# Designing a minibinder for a Bacillus NlpC/P60 domain

How does a small helical protein grip a surface made mostly of loops, where aromatic rings sit among small polar groups and charges? Rings generally benefit from being covered, whereas polar groups cost energy to bury unless they find a partner. That was the problem facing a 73-residue minibinder at a site on an NlpC/P60 domain-containing protein from Bacillus. Binding was never measured, and all structures and outcomes here are computed predictions.

Target sequence: MNETDSSSSSSGVVDLATKLLGKPYVFGADGPNAFDCSGFISYVFKNNGYKIGRNSVAGYWGMVTKISDPQPGDLVFLQNTYKAGPSHLGIYVGNGEYIHAADETTGVIKSKINSSYTQKHFLGYARFSK

Starting binder: QNEEVKRFDRQLMIVYDEIMESGDSEKLRKKYAGLAKLYRYYKANPDLYRRSAFFASGNKVLMELIEKALAAQ

In silico complex, binder last:
């Protein structure tokens, strides 16, 4: 079973994010029934034992460890979407994919790291401390 | 067109970000005095109210939070 997994909370993060696929996006929402971008992150990580509080994407970018080689459960940050600088994020789930609350039209979806939109707006990978 | 309404909603997203980051009402009120006037105009105009994703969300807690930060009541 059991791949060498250094943290059970990272597998819980991916599992919960996956269960939330299809939930609607609502500005200001942080779960359990609807989410905005940072509210989705707050909900998933809080329910996996992280003490991170509700914050903006830019606020989270200021507190995370930047990394180059993501593992499932790590964060994907985008920039220059609705505003300049860090402005969107999602949860890396492996295989070049991440889950995020995208916008009011699409809700919580899985997207590819190598898509043109993600690459155009790519900022970096990062990790919360538990 | 809806471009101006989308711009209005985006400005409110930015205000909400700044509330979450710092919460300094005095600085936000000074920085966003013009947006506060626009906010009151949208809130009082039924067509703009209906077309704004912010107001259409029905999130009264968020609306109250932004109104306090902007002094837009």
């Amino acid at each position: 079973m059991n791949e060498t997994d250094s943290s059970s909370s990272s597998s819980g993060v991916v599992d919960l994010a996956t269960k939330l696929l299809g939930k609607p996006y609502v500005f200001g929402a942080d779960g359990p029934n609807a989410f905005d971008c940072s509210g989705f992150i707050s909900y998933v990580f809080k329910n996996n034992g992280y003490k991170i509080g509700r914050n903006s994407v830019a606020g989270y970018w200021g507190m995370v460890t930047k990394i180059s080689d993501p593992q499932p459960g790590d964060l994907v940050f985008l920039q220059n979407t609705y505003k300049a600088g860090p402005s969107h994020l999602g949860i890396y789930v492996g295989n070049g994919e991440y889950i995020h609350a995208a916008d009011e039209t699409t809700g919580v979806i899985k997207s590819k790291i190598n898509s043109s939109y993600t690459q155009k707006h790519f900022l970096g990978y990062a990790r919360f401390s538990k | 067109q809806n471009e101006e309404v989308k711009r209005f909603d985006r400005q409110l997203m930015i205000v909400y970000d700044e509330i979450m980051e710092s919460g300094d009402s005095e600085k936000l009120r000074k920085k966003y005095a013009g947006l506060a006037k626009l906010y009151r105009y949208y809130k009082a105009n039924p067509d703009l109210y209906r077309r704004s994703a912010f107001f259409a969300s029905g999130n009264k807690v968020l609306m109250e939070l932004i109104e306090k930060a902007l002094a837009a009541q």

In the starting model, binder helix 1 supplied most of the interface. Its L12, M13 and Y16 surrounded target F27, joined by the binder's loop residue F54 and by L62 in helix 4. Binder R10, M13 and I14 lay against target Y82, while D17, M20 and E21 of the binder met the polar area around target S56.

A script chose the substitutions. Each variant was built from the best design so far, called the parent, and compared with it.

Variant 1. L12V+I14K was predicted to destabilize the complex severely and was discarded. In the parent's helix 1, L12 touched target F27, and I14 lay against target Y82 and K83. The variant could not be placed reliably, so its contacts are unknown. Valine has less reach than leucine, and the new lysine may have repelled target K83, but either change could have been responsible.

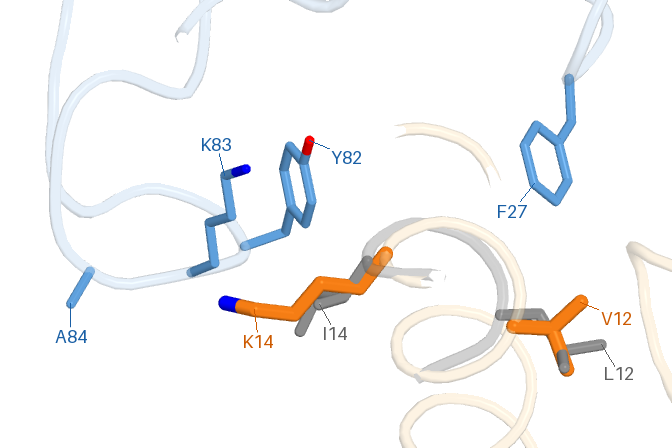
L12V+I14K is laid onto the parent's pose near target F27, Y82 and K83, with old side chains in gray, new ones in orange and target residues in blue. These views use one predicted model apiece and draw its polar contacts as dashes; the discussion ignores those that don't recur across predictions.

Variant 2. With M13Q+E21N, predicted binding was greatly reduced, and the starting design remained the parent. Binder M13 had spanned target F27 and Y82, while binder E21 had hydrogen-bonded to target S56. No dependable binding arrangement emerged. Glutamine is probably too polar for the space between the rings, and asparagine may be too short to reach the serine, though the pair did not separate these effects.

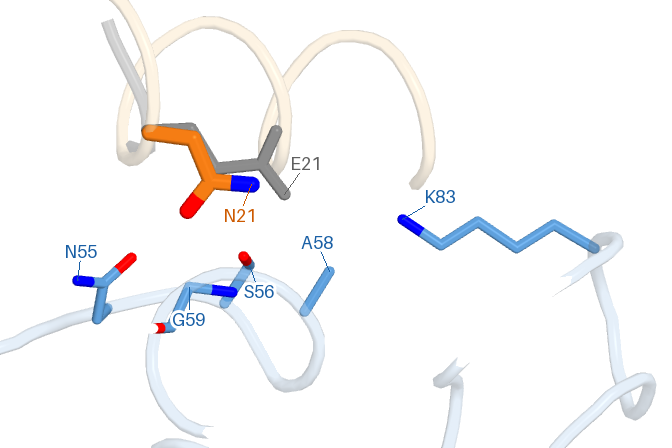
E21N is superimposed on the parent's pose beside target N55, S56, A58 and G59.

Variant 3. The predicted effect of Y16H+E26A was positive, and both substitutions were carried forward. In helix 1, histidine kept the tyrosine's contact with target F27, while binder loop position 26 had no persistent target contact before or after. Elsewhere, binder N59 gained a hydrogen bond to the backbone of target F27, and binder L62 reached target G28. The smaller ring may have let this target loop settle more snugly, although a contribution from E26A cannot be excluded.

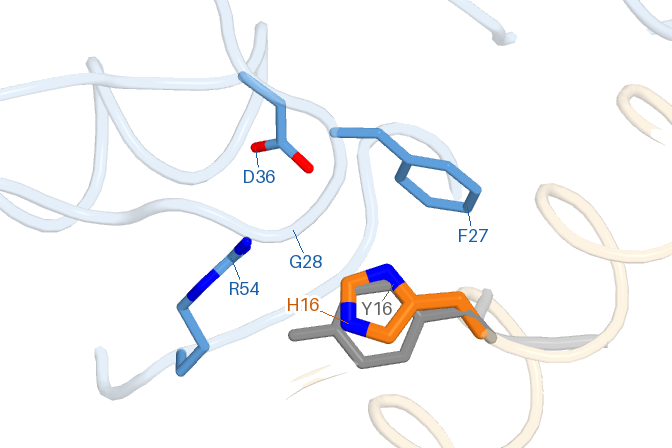
Y16H is shown with target F27, G28, D36 and R54.

Variant 4. M13L+F54N was expected to give a much weaker binder and was dropped. Binder M13 and F54 had both rested on target F27, with M13 also meeting target Y82, and the variant's position on the target was uncertain. Asparagine removed an aromatic surface from the binder loop, and branched leucine may fit less easily than flexible methionine. Either could have loosened the enclosure around the target's ring.

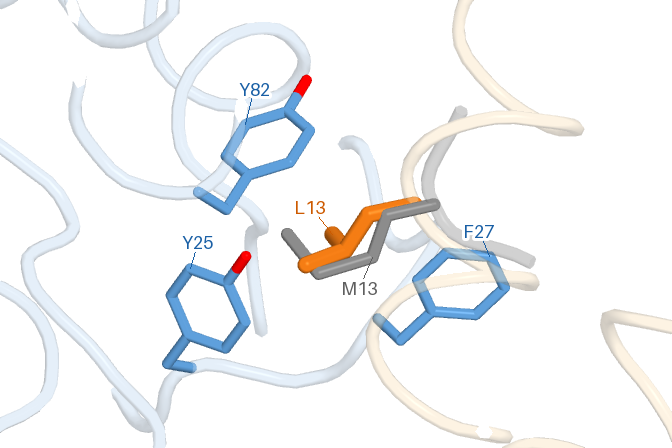
M13L appears beside target Y25, F27 and Y82.

Variant 5. M20L+A53K improved predicted binding and became the parent. In helix 1, M20 had lain along target R54, N55 and S56, and leucine retained R54 and N55. The lysine at binder loop position 53 only grazed target E104, as alanine had. These contacts do not explain the gain. Leucine may lose less flexibility on binding, or lysine may have attracted the glutamate from a distance.

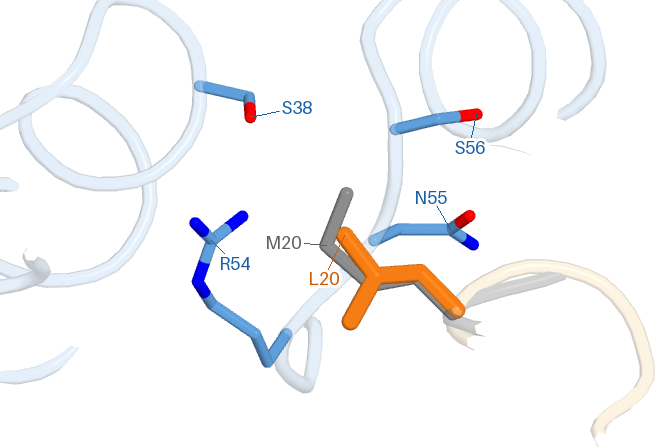
M20L is drawn with target S38, R54, N55 and S56.

Variant 6. V61I+L70I, both in helix 4, was predicted to stabilize the complex, and the pair was kept. Binder V61 had made no lasting target contact, but isoleucine, larger by one carbon, reached target G28 and A29. Such small residues leave their backbone accessible to a nonpolar side chain. Binder L20 also picked up target S56, while binder L62 let go of target G28. Position 70 stayed out of the interface, making I61 the likelier contributor, though it was not tested alone.

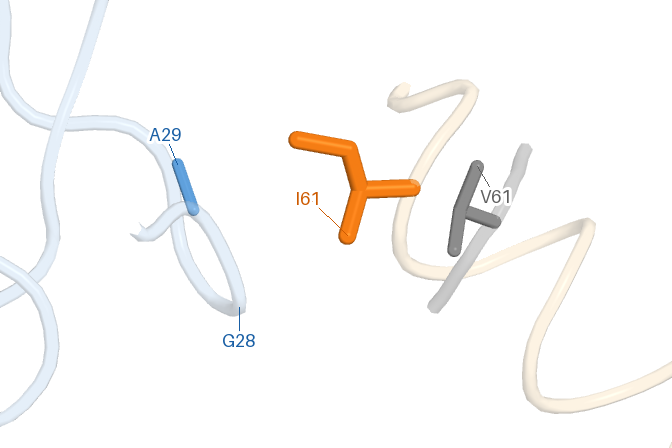
V61I is shown next to target G28 and A29.

Variant 7. For H16Y+K53G, the predicted effect was strongly negative, so neither was kept. In the parent, binder K53 by now formed a salt bridge with target E104, which glycine could only brush. The restored binder Y16 touched target G28 as well as F27, so a wider contact was no guarantee of a better design. Losing the charge pair, loosening the loop with glycine and enlarging the ring were all plausible costs.

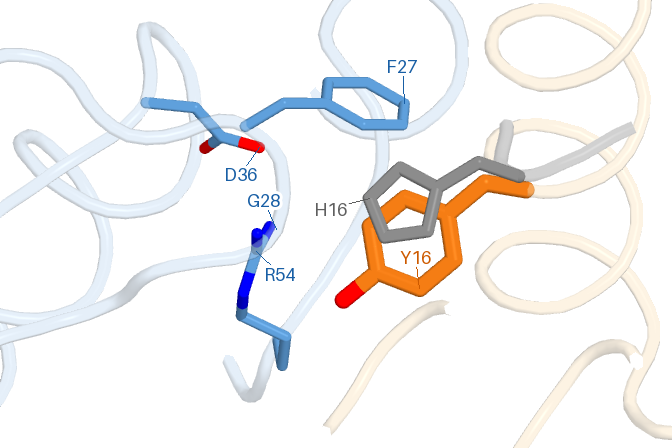
H16Y is pictured among target F27, G28, D36 and R54.

Variant 8. H16Y+L20M sharply reduced predicted binding and was set aside. Binder Y16 kept target F27 and added contact with target G28 and a hydrogen bond to target R54. However, binder M20 held only target N55, giving up R54 and S56, and binder L62 came away from target F27. Together with variants 3 and 7, this suggests that tyrosine's bulk disturbs the surrounding fit, although position 16 never changed on its own.

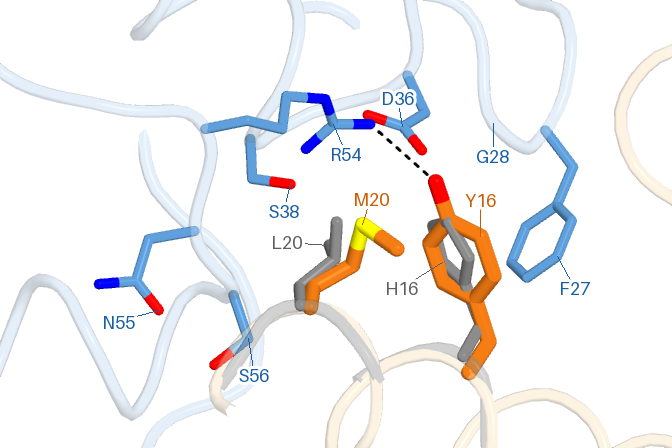
H16Y+L20M is displayed with target F27, G28, R54, N55 and S56.

Variant 9. L20H+I61N was predicted to destabilize the complex markedly, leaving the parent in place. Binder H20 still met target R54 and N55 but no longer S56, and binder N61 lost the isoleucine's hold on target G28 and A29. Both changes put polar groups where hydrocarbon had been, probably sacrificing close packing without a compensating hydrogen bond.

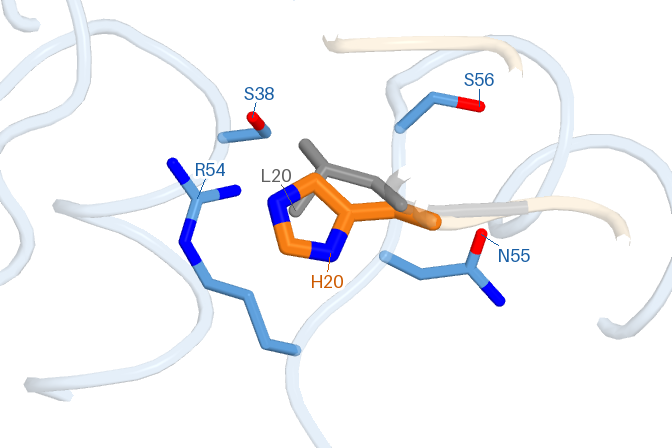
L20H is seen alongside target S38, R54, N55 and S56.

Variant 10. A far weaker binder was expected from I14V+E21R, which was not adopted. In the parent, binder I14 leaned on target K83 and binder E21 hydrogen-bonded to target S56. The variant had no trustworthy placement. Arginine replaced a negative hydrogen-bond acceptor with a long, positive donor, likely a poor match for a surface bearing target R54 and K83. The shorter valine may have added to the loss.

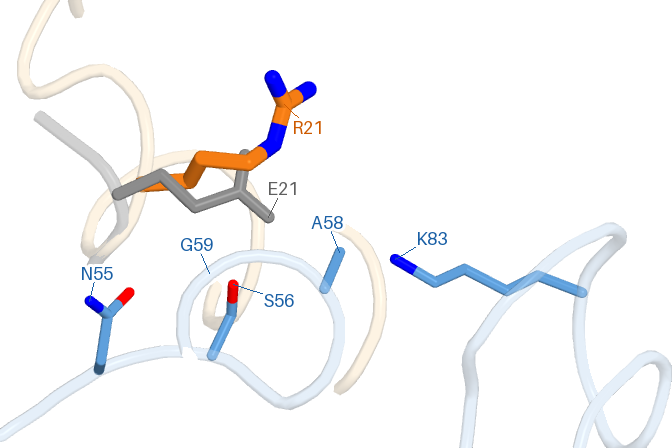
E21R is shown near target N55, S56, A58, G59 and K83.

Variant 11. Predicted binding fell steeply with K53R+F54Y, and the parent was retained. Both binder loop residues kept their partners, with R53 forming a salt bridge to target E104 and Y54 resting on target F27. The losses lay elsewhere: binder N59 lost its hydrogen bond to the target F27 backbone, binder I61 left target A29, and binder L62 left target F27. Even these conservative enlargements may have shifted the loop and the adjoining helix.

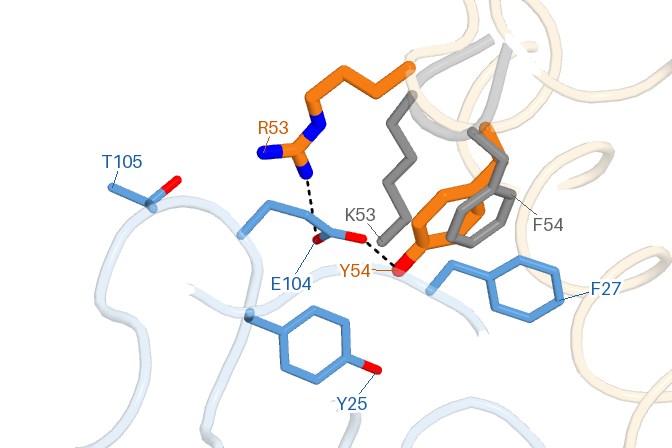
K53R+F54Y is drawn with target Y25, F27, E104 and T105.

Variant 12. M13W+I14W had a large negative predicted effect and went no further. Binder M13 had contacted target F27 and Y82, and binder I14 target K83, but the tryptophan variant found no convincing way to dock. Aromatic neighbours might seem to invite more rings, yet two adjacent indoles were probably too bulky for this face of helix 1.

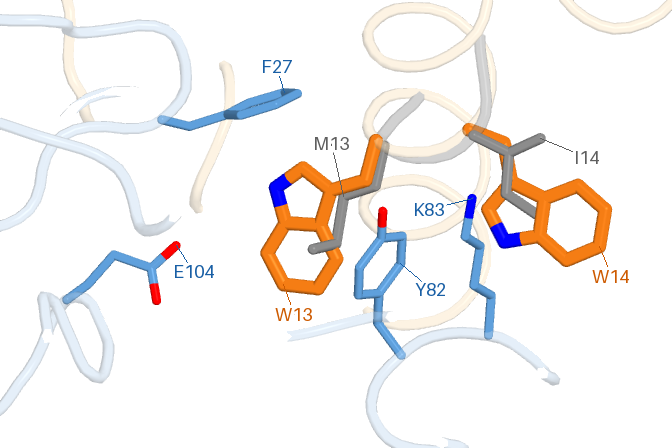
M13W+I14W appears with target F27, Y82, K83 and E104.

Variant 13. R10V+L62Y was expected to make a considerably weaker binder and was rejected. The long side chain of binder R10 had lain against target Y82, which valine scarcely reached. Binder Y62 kept the leucine's contact with target F27, but binder L20 lost target S56 and binder I61 lost target A29. Less cover for Y82, a displacement caused by the larger tyrosine, or both could account for the result.

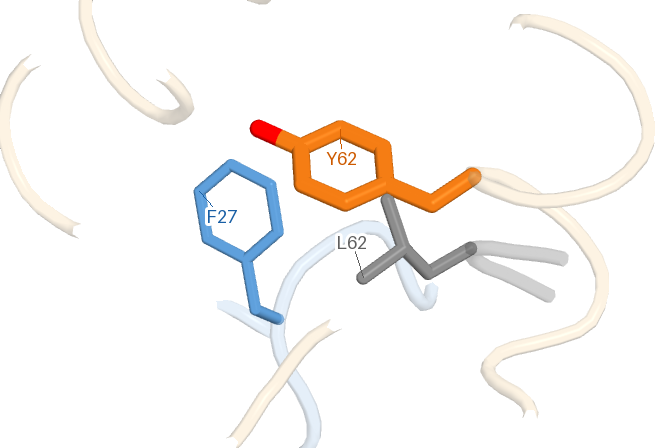
L62Y is pictured beside target F27.

Variant 14. I14Y+D17S was predicted to destabilize the complex greatly, so the parent stood. Binder D17 had touched target S56, hydrogen-bonded to target Y82 and formed a salt bridge with target K83, against which binder I14 also rested. The variant's structure was too uncertain to assign contacts. Serine lacks aspartate's charge and reach, an appealing explanation, although tyrosine may also have crowded the target lysine.

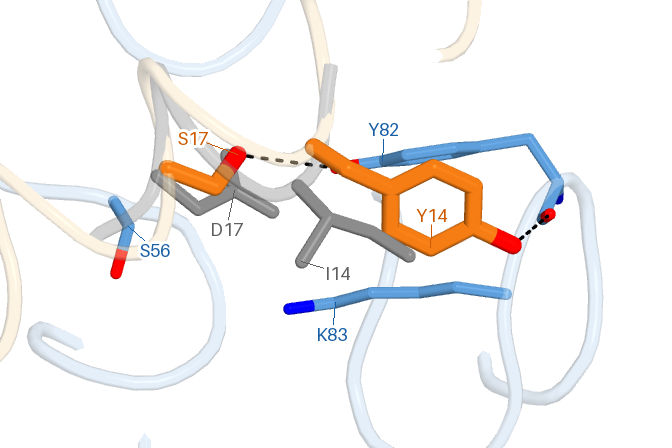
I14Y+D17S is shown with target S56, Y82 and K83.

Variant 15. With L12M+L20R, the predicted effect was heavily negative, and both were discarded. Binder M12 made fuller contact with target F27, which L12 only skimmed in this parent, and binder L62 gained target G28. Binder R20 stayed against target R54 and N55 but lost S56, and its positive charge sat close to that of R54. The salt bridge from binder K53 to target E104 disappeared, as did binder I61's contacts with target G28 and A29. Charge repulsion may have unsettled the wider interface.

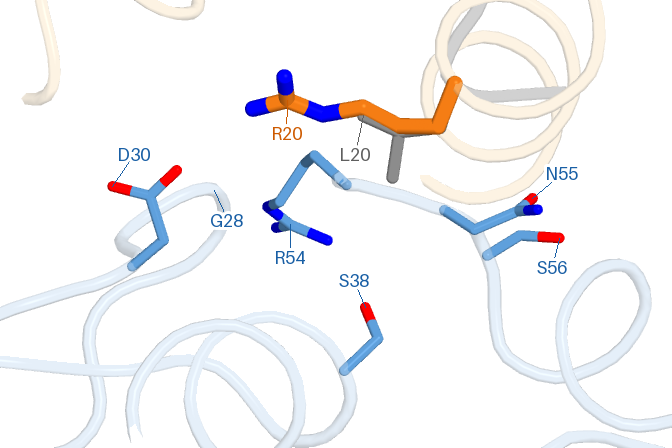
L20R is displayed near target S38, R54, N55 and S56.

Variant 16. I14V+D17L left predicted binding much reduced and was not kept. The model could not settle on a bound orientation. Leucine resembles aspartate in shape but cannot reproduce binder D17's hydrogen bond to target Y82 or its salt bridge with target K83. This fits variant 14, with the caveat that both also altered binder I14, another partner of that lysine.

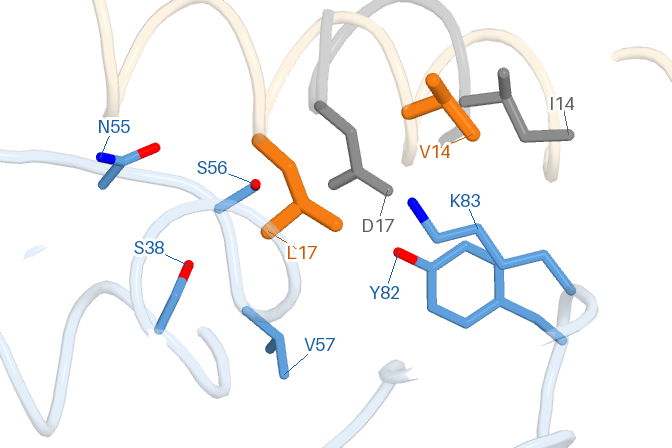
I14V+D17L is overlaid on the parent's pose near target N55, S56, Y82 and K83.

The best design overall was variant 6, which carried Y16H+M20L+E26A+A53K+V61I+L70I relative to the start. It was expected to be a much stronger binder than the starting design, and its interface was modelled with confidence.

Final binder: QNEEVKRFDRQLMIVHDEILESGDSAKLRKKYAGLAKLYRYYKANPDLYRRSKFFASGNKILMELIEKAIAAQ

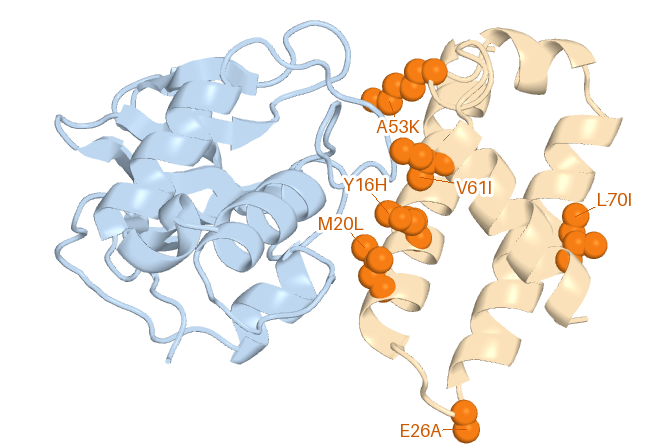
The whole final complex is shown with the target in pale blue, the binder in pale orange and side chains that differ from the start as orange spheres.

Because substitutions came in pairs, the preferences at single positions remain inferences. The predictions favor a close, mostly nonpolar enclosure of target F27 by binder M13, H16, F54 and L62, with binder N59 hydrogen-bonding to its backbone. They favor medium-sized aliphatic side chains along the target's loops: binder I61 against G28 and A29, L20 along R54 to S56, and I14 against K83. The long binder R10 helps M13 cover target Y82.

For the polar groups, they favor matched partners: binder D17 for target Y82 and K83, binder E21 for target S56, and binder K53 for target E104. The changes to avoid, as modelled, are positive charge at binder positions 14, 20 or 21, loss of the carboxylate at 17, polar replacements at 13, 54 or 61, and bulkier rings around target F27 and Y82.